# An antibody Fv against a FeoA-like domain

The starting design is an antibody Fv that lays its long CDR-H3 loop across a strand and a helix of the target, a ferrous iron transporter FeoA-like domain from Anaerocolumna.

Target: MSLALAGIGETRVIVDFTGKDEIKRHLQDMGFVKGESVKLLSENESGLILLVKGVRVAINKGLASKIMVA

Starting design: VH: QVQLVQSGGGVVQPRRSLRLSCAASGFTFSEYAMHWVRQAPGKGLEWVAVITFDGSKKYYADSVKGRFTVSRDNSKNTLYLQMNSLRAEDTSVYYCARYQLYIDIDGYFTLRADTWGQGTLVTVSS VL: QPVLTQPPSASGSPGQRVTISCSGSSSNIGRYGVNWYQQLPGTAPKLLIYSNNQRPSGVPDRFSGSKSGTSASLAISGLQSEDEAVYYCAALEGESSNYTVFGGGTKLTVL

Predicted complex (target, then binder):
């Protein structure tokens, strides 16, 4: 399912990215790769707030919709 | 409310040491990398140091490397800057800042400092 | 010397539009998004614009930003006396996501 549809407090695992290959490479360079766990902490005006490898990351909501999770 | 409250500044002689503190409240401190940024009188902002959320990695500007040590105590929600071998050019207002990594719609990264401490003046004077 | 280049000063009259430039390189602005900070006299900096053109809550829409290549621009329309401040651009540098570089700052005077 899309990361943008995950519930607050849920931990999900990245399984795919449905966006452009250029953007996929940027995400992979930062550790957003298949198999990585992400926890949805909250949602605000700037997007989704995630916990990834223990660090808070804000991600644009449109980008999050292209990250597929299980 | 998100807050960073700083302490520990003052006037010191060259080659002496000083320790700055930055107390955090209103957010989960252990989830953020924390930064020090300084500003010499009448000058611009200069990045000084960063410490990762768990304290496992630390990075420094070349101007302070080997003399300054950043540290944190996540049980006390406090960030520290130990400044040794102080020089006149270290005279600055020192800010602690909470940085948030942001990934935009194009996958580009920015670090945005969304919360700043009030600043602490350090004067190195002989 | 600052890694990002800004004009040291800018000025405008109330109601006018002013722009502040920020010039970098392929290793910073060309690779990463640009943030802008406002520093009012005697205060800590405040986040004004992030990710080139995004405004945090509470920042009026008369503040706008853009990026092209290795350069960025902050625009302030409908200039007001309270906009008198120093404005800094900032970006990540190199391959590290933990290292920030700043412009030298632009002192905006409202006439």
């Amino acid at each position: 399912m899309s990361l943008a549809l995950a519930g607050i407090g849920e931990t999900r695992v990245i399984v795919d990215f449905t966006g452009k290959d250029e953007i996929k490479r940027h995400l992979q360079d930062m550790g957003f790769v298949k198999g990585e766990s992400v926890k949805l902490l909250s949602e605000n005006e700037s997007g989704l707030i995630l916990l990834v490898k223990g660090v808070r990351v804000a991600i644009n909501k449109g980008l999050a919709s292209k990250i597929m999770v299980a | 409310q998100v807050q960073l409250v700083q302490s520990g500044g003052g006037v010191v002689q060259p080659r002496r040491s000083l320790r700055l503190s930055c107390a955090a409240s209103g957010f989960t401190f252990s989830e953020y990398a924390m930064h020090w940024v300084r500003q010499a009188p009448g000058k611009g902002l200069e990045w000084v140091a960063v410490i990762t959320f768990d304290g496992s990695k630390k990075y420094y500007a070349d101007s302070v490397k080997g003399r300054f040590t950043v540290s944190r105590d996540n049980s006390k929600n406090t960030l520290y800057l130990q400044m040794n071998s102080l020089r006149a050019e270290d005279t600055s207002v020192y800010y602690c800042a909470r940085y948030q990594l942001y990934i935009d719609i194009d996958g580009y990264f920015t670090l945005r400092a969304d919360t700043w401490g009030q600043g602490t003046l350090v004067t190195v004077s002989s | 010397q600052p890694v990002l280049t800004q004009p040291p000063s800018a000025s405008g009259s109330p109601g006018q539009r002013v722009t502040i430039s920020c010039s970098g390189s392929s290793s910073n602005i060309g690779r990463y998004g640009v943030n802008w900070y406002q520093q009012l006299p005697g205060t800590a900096p405040k986040l004004l614009i992030y990710s080139n053109n995004q405004r945090p809550s509470g920042v009026p829409d008369r503040f706008s930003g853009s990026k092209s290549g290795t350069s960025a621009s902050l625009a302030i329309s409908g200039l007001q006396s309270e906009d008198e401040a120093v404005y800094y651009c900032a970006a990540l540098e190199g391959e590290s996501s933990n290292y920030t570089v700043f412009g030298g700052g632009t002192k905006l005077t409202v006439l």

Binder residues carry H: or L: for the heavy or light chain, numbered sequentially along each, and target residues have no prefix. All structures here are computed, so every binding effect is a prediction rather than a measurement.

In CDR-H3, H:Leu101 and H:Ile103 make backbone hydrogen bonds with the target around Ala58, while H:Tyr108 and H:Phe109 rest on the helix at His26 and Met30. From CDR-H1, H:Glu31 and H:Tyr32 engage Arg56. The light chain touches Met30 through L:Ser97.

## The heavy-chain footprint

Combining H:E31G, H:L101G, H:Y108G and H:F109E gives a design predicted to fall far short of the start. No reliable pose emerges. The old side chains supplied a salt bridge to Arg56 and packing on Val57, His26 and Met30. Losing them probably removes too much support, though no one change can be blamed.

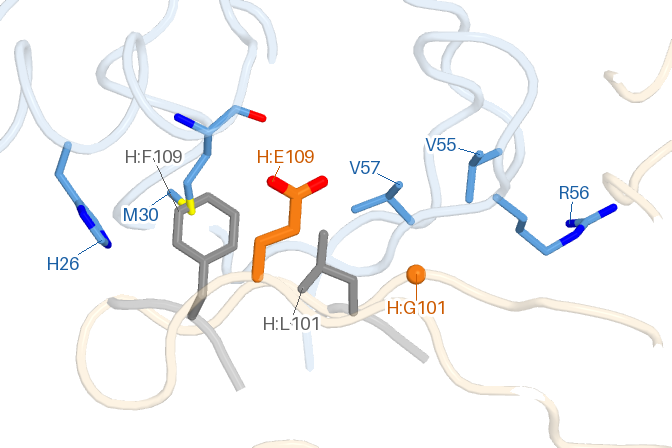
H:L101G and H:F109E near target His26, Met30 and Val55 to Arg56 and Val57, with old side chains gray, new ones orange and target residues blue. In every panel, a dashed line is a polar contact in that particular model; the text counts only contacts that most of the models share.

## CDR-L3 and the rim of the interface

L:S97F appears beneficial to predicted binding and gives us a new working design. Both serine and phenylalanine touch Met30, but the ring presumably covers its greasy side chain better. The heavy chain also shifts, gaining contacts with Asn60 and Leu63 while losing packing on Gly54 and Leu27.

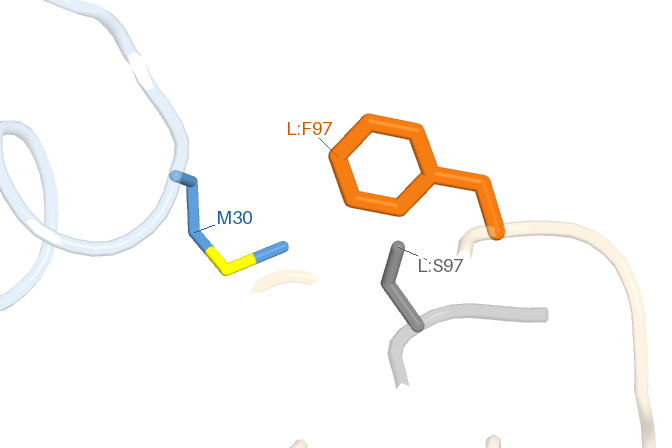
L:S97F beside target Met30.

There is reason to expect that L:N98Y makes binding stronger, and it is carried forward. The asparagine has no lasting target contact, while the longer tyrosine just reaches Val55. So light a touch explains the gain only in part.

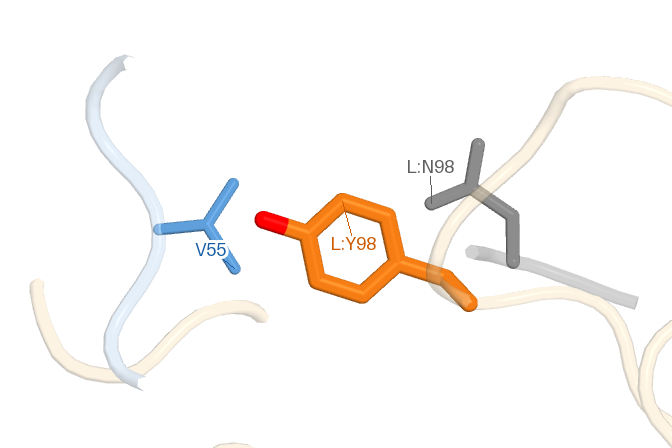
L:N98Y beside target Val55.

## Around Arg56 and Met30

With H:G55E, H:Q100E, L:Y32F and L:L92G, the model suggests tighter binding than the working design, so all four stay. H:Gln100, by now resting on Ala58, becomes a glutamate that packs against Arg56 and forms a salt bridge with it. The ring at L:32 remains on Met30, and H:55 and L:92 make no steady contact before or after. Charge pairing is a plausible cause, but this design cannot separate the four.

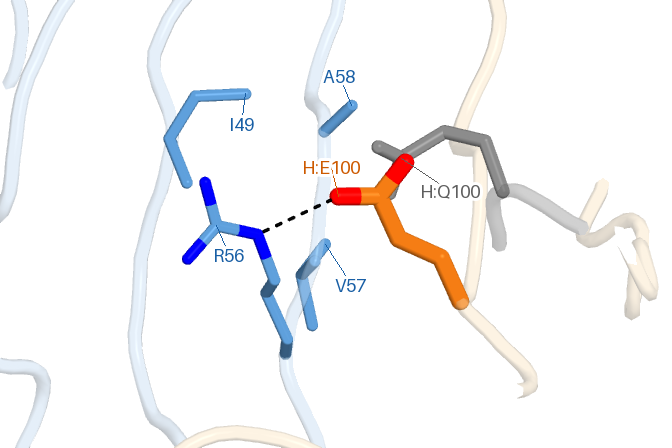
H:Q100E among target Ile49, Arg56, Val57 and Ala58.

When H:F53Q, H:Y102N, H:D104I and L:F32I are compared as a set with the working design, predicted binding is much worse. H:Gln53 keeps the backbone bond to Gly54 but loses the ring's contact with Val55, and H:Asn102 leaves Ser46 and only grazes Ala58. H:104 stays peripheral and L:Ile32 still meets Met30. H:Ile103 also loses its backbone bond to Asn60, so the damage may be spread across the strand's contacts.

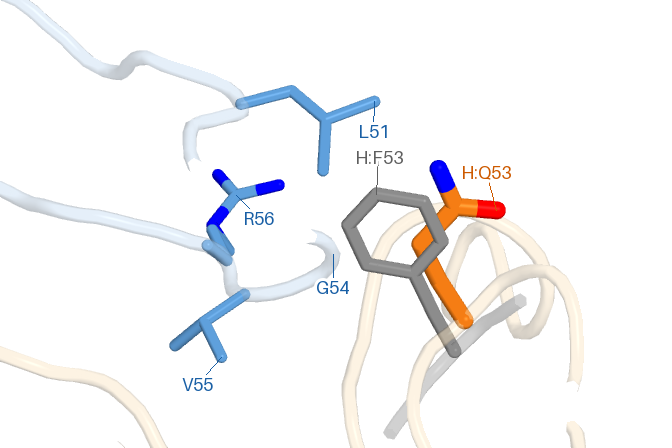
H:F53Q near target Leu51, Gly54, Val55 and Arg56.

## The light chain between helix and strand

In the model, L:F97Y underperforms the working design. L:Phe97 now lies against Met30, Phe32, Lys53 and Val55, and tyrosine touches the same residues. The contacts do not explain the loss, though a hydroxyl may be costly to bury in such nonpolar surroundings.

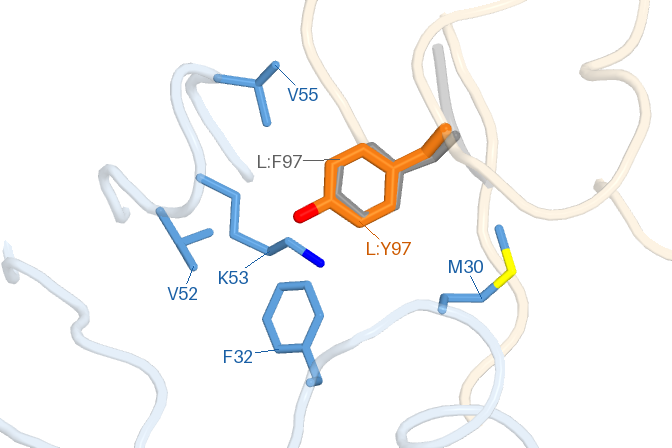
L:F97Y among target Met30, Phe32, Val52, Lys53 and Val55.

L:Y98M looks detrimental to predicted binding. In the working design, L:Tyr98 packs on Val55 and hydrogen-bonds to the Lys53 backbone. Methionine does neither, and neighboring L:Phe97 loses touch with target Phe32. Tyrosine thus seems to offer a reach and polarity that neither methionine nor the original asparagine matches.

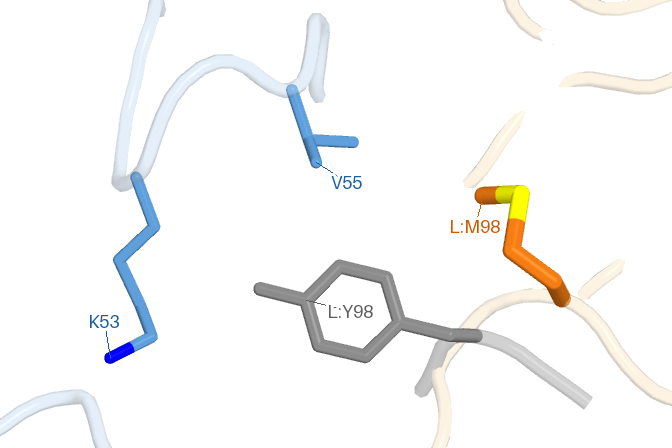
L:Y98M beside target Lys53 and Val55.

We can expect H:Y102D, L:F32Y, L:G33N and L:F97M together to leave binding about level, and none is kept. L:Met97 retains the ring's partners except Val55, L:Tyr32 stays on Met30, and L:33 remains out of contact. H:Asp102 gives up Ser46 and only brushes Ala58. Elsewhere H:Ile103 gains Leu63, while L:Glu95 approaches the like-charged Asp29, so gains and losses may cancel.

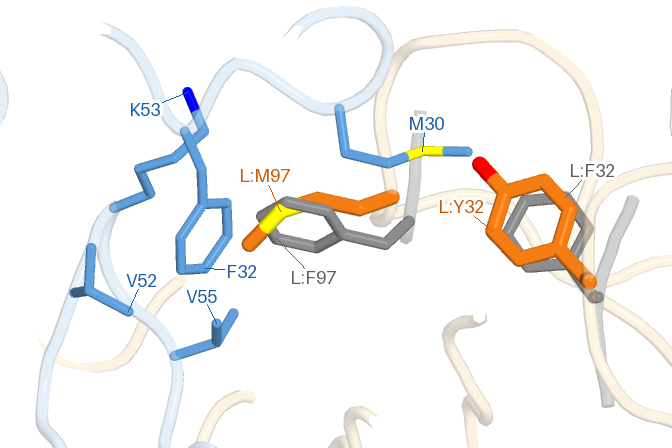
L:F97M and L:F32Y near target Met30, Phe32, Lys53 and Val55.

## The heavy chain along the strand

The H:Y32N design is predicted to bind far less strongly than the working design. Asparagine still touches Arg56 but lacks the tyrosine's hydrogen bond to it. The H:Glu31 salt bridge and the backbone bond from H:Phe53 to Gly54 also vanish, suggesting that this tyrosine organizes the contacts around it.

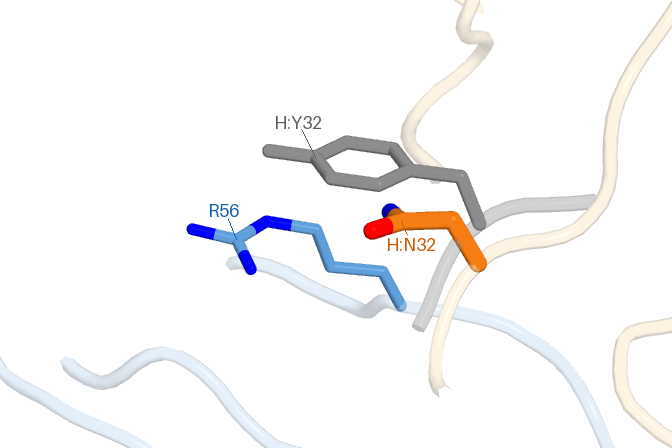
H:Y32N beside target Arg56.

Taken together, H:E100W, H:L101E, H:D104L and L:E95I are judged far worse for predicted binding, and no dependable pose forms. The changes remove a salt bridge partner of Arg56 and put a charge where leucine covered Val55 and Val57. Those are likelier culprits than H:104 and L:95, which only skimmed the target, but this remains an inference.

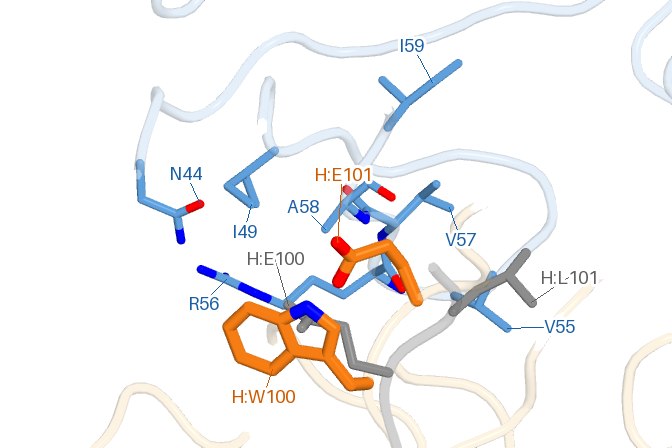
H:L101E and H:E100W laid onto the earlier design's pose, near target Val55, Arg56, Val57 and Ala58.

## The outer stretch of CDR-H3

With H:Y108H, the modeled binder performs like the working design, which stays unchanged. The smaller histidine only grazes His26, where tyrosine packed against it, so that packing probably contributes little.

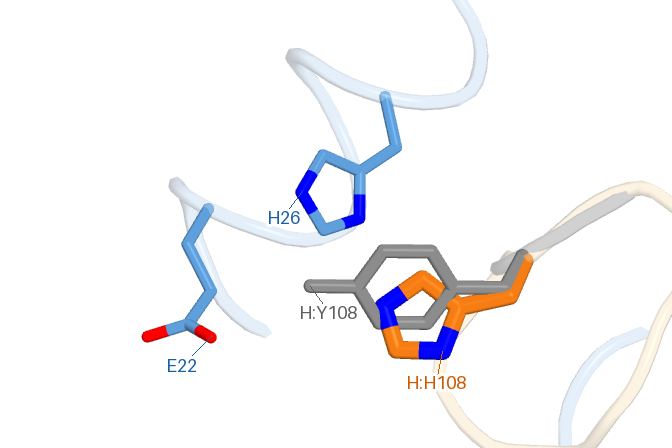
H:Y108H near target Glu22 and His26.

H:Y102V appears inconsequential for predicted binding and is set aside. Valine loses Ser46 and keeps only a faint contact with Ala58. The ring seems dispensable, which fits the level result of the design containing H:Y102D.

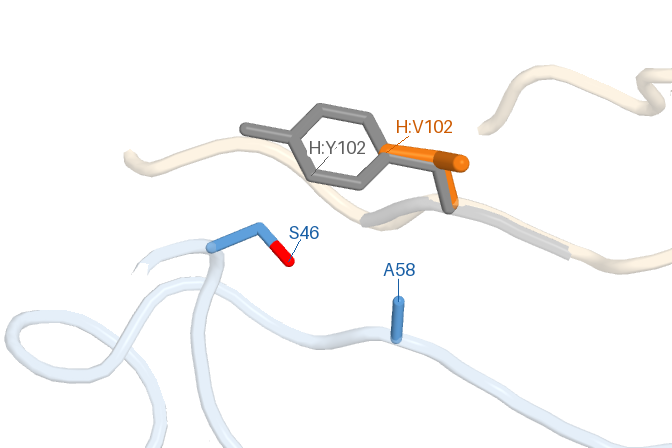
H:Y102V near target Ser46 and Ala58.

H:D106Y is expected to make binding neither stronger nor weaker, and it is not adopted. This position hydrogen-bonds to His26 through its backbone, which tyrosine does just as aspartate did.

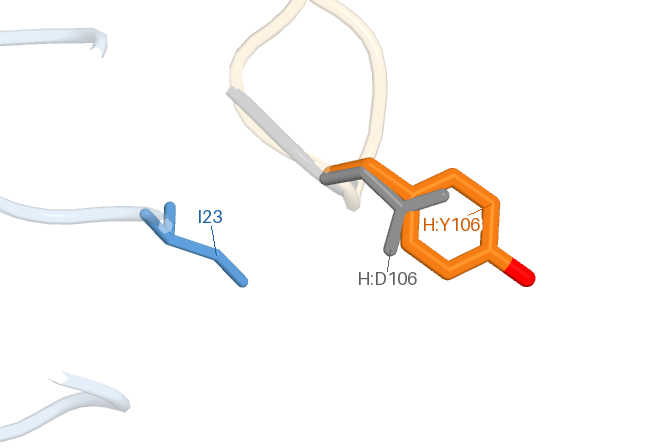
H:D106Y beside target Ile23.

It seems from the model that the H:D104Y design binds less strongly than the working design. Both side chains only skim Asn60 and Leu63. H:Tyr99 gains a contact with Val55, but the H:Asp106 bond to His26 and the packing of L:Arg31 on Met30 are lost. The bulky ring may disturb the loop without adding useful contact of its own.

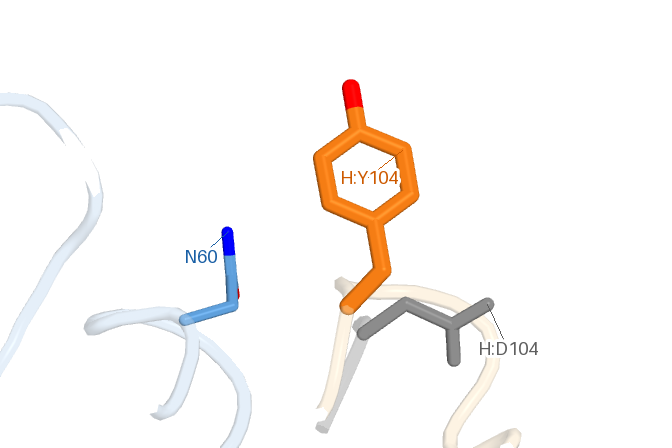
H:D104Y beside target Asn60.

## Across the strand and helix

The set H:E31G, H:L101G, H:D104T and L:S96D is judged much worse in predicted binding. H:Gly101 keeps the backbone bonds to Arg56 and Ala58 but cannot cover Val55 and Val57. H:Gly31 loses the salt bridge and the packing on Leu41 and Leu51, while H:104 and L:96 give up only faint contacts. Although no change is isolated, backbone pairing seems insufficient without side chains to support it.

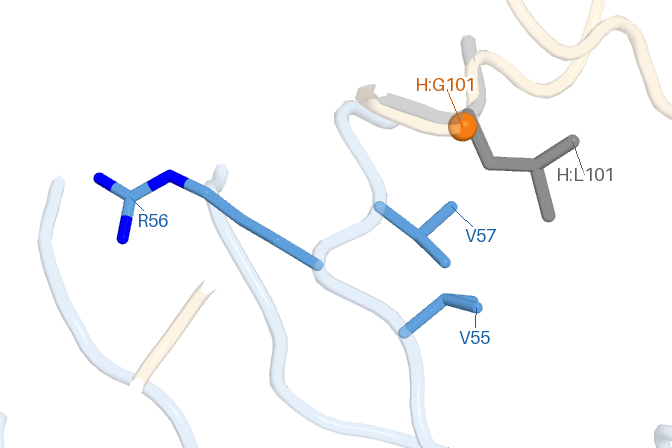
H:L101G over target Val55, Arg56 and Val57.

H:F109W is predicted to underperform the working design. Phenylalanine sits against Leu27, Met30 and Phe32, whereas tryptophan misses Leu27. H:Ile103 and L:Phe97 also lose contact with target Phe32, so the larger ring probably crowds a cluster that already fits.

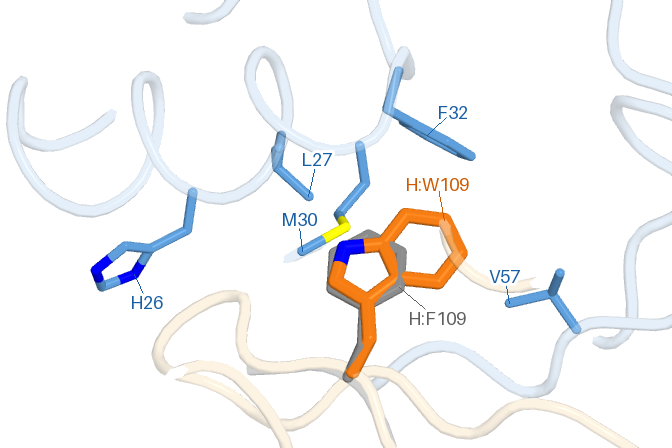
H:F109W among target His26, Leu27, Met30, Phe32 and Val57.

H:D106M appears to make little difference to predicted binding and is not kept. Methionine preserves the backbone bond to His26 and adds packing on Ile23, while L:Arg31 slips off Met30. As with tyrosine here, the identity of the side chain seems to matter little.

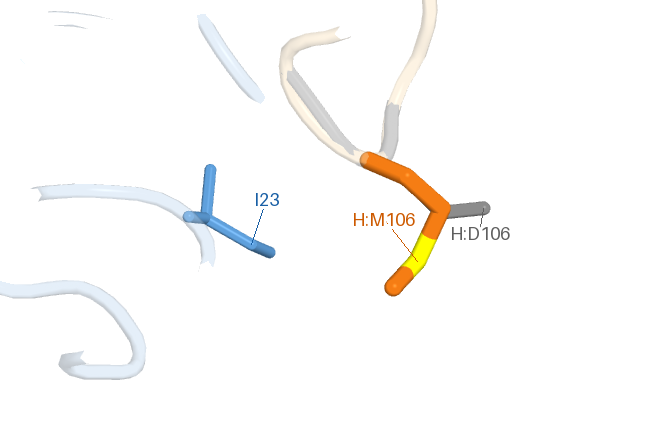
H:D106M beside target Ile23.

There is reason to expect weaker binding from H:E100H. Histidine still packs on Arg56 but cannot make the glutamate's salt bridge. This single change supports the idea that negative charge matters here, though it does not show how much of the earlier gain came from H:Q100E.

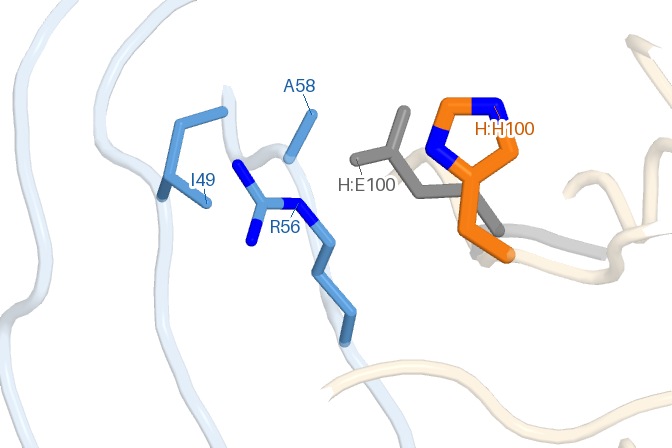
H:E100H near target Ile49, Arg56 and Ala58.

## What this target wants from a binder

The best design carries L:S97F, L:N98Y, H:G55E, H:Q100E, L:Y32F and L:L92G. It has a confidently modeled interface and is predicted to bind far better than the start.

Final design: VH: QVQLVQSGGGVVQPRRSLRLSCAASGFTFSEYAMHWVRQAPGKGLEWVAVITFDESKKYYADSVKGRFTVSRDNSKNTLYLQMNSLRAEDTSVYYCARYELYIDIDGYFTLRADTWGQGTLVTVSS VL: QPVLTQPPSASGSPGQRVTISCSGSSSNIGRFGVNWYQQLPGTAPKLLIYSNNQRPSGVPDRFSGSKSGTSASLAISGLQSEDEAVYYCAAGEGESFYYTVFGGGTKLTVL

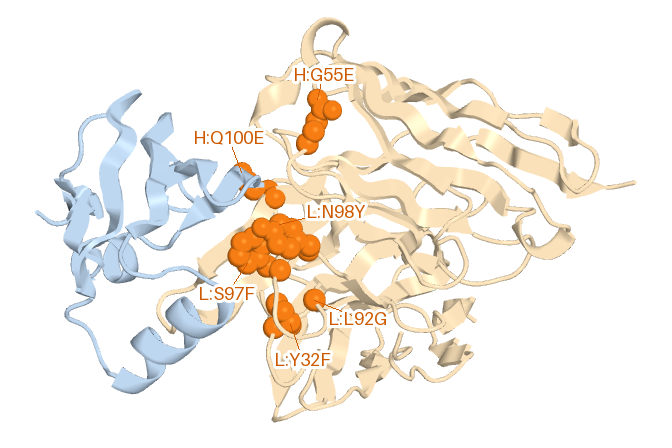
The whole final complex, with the target pale blue, the binder pale orange and side chains that differ from the start as orange spheres.

The predictions favor surrounding Arg56 with an acid at H:100 and a hydrogen-bonding tyrosine at H:32. The acid at H:31 probably helps too, although it was only changed in groups. Along the strand, the favored designs pair backbone with backbone and cover Val55, Val57 and Ile59 with nonpolar side chains such as H:Leu101 and H:Ile103.

Around Met30 and target Phe32, phenylalanine is favored at both H:109 and L:97, with tyrosine at L:98 reaching Val55 and the Lys53 backbone. H:102, H:106 and H:108 tolerate the single substitutions tried, without gain. The predictions argue against stripping side chains from the strand contacts, removing the partners of Arg56, adding bulk at H:109 or a hydroxyl to the L:97 ring, and placing tyrosine at H:104.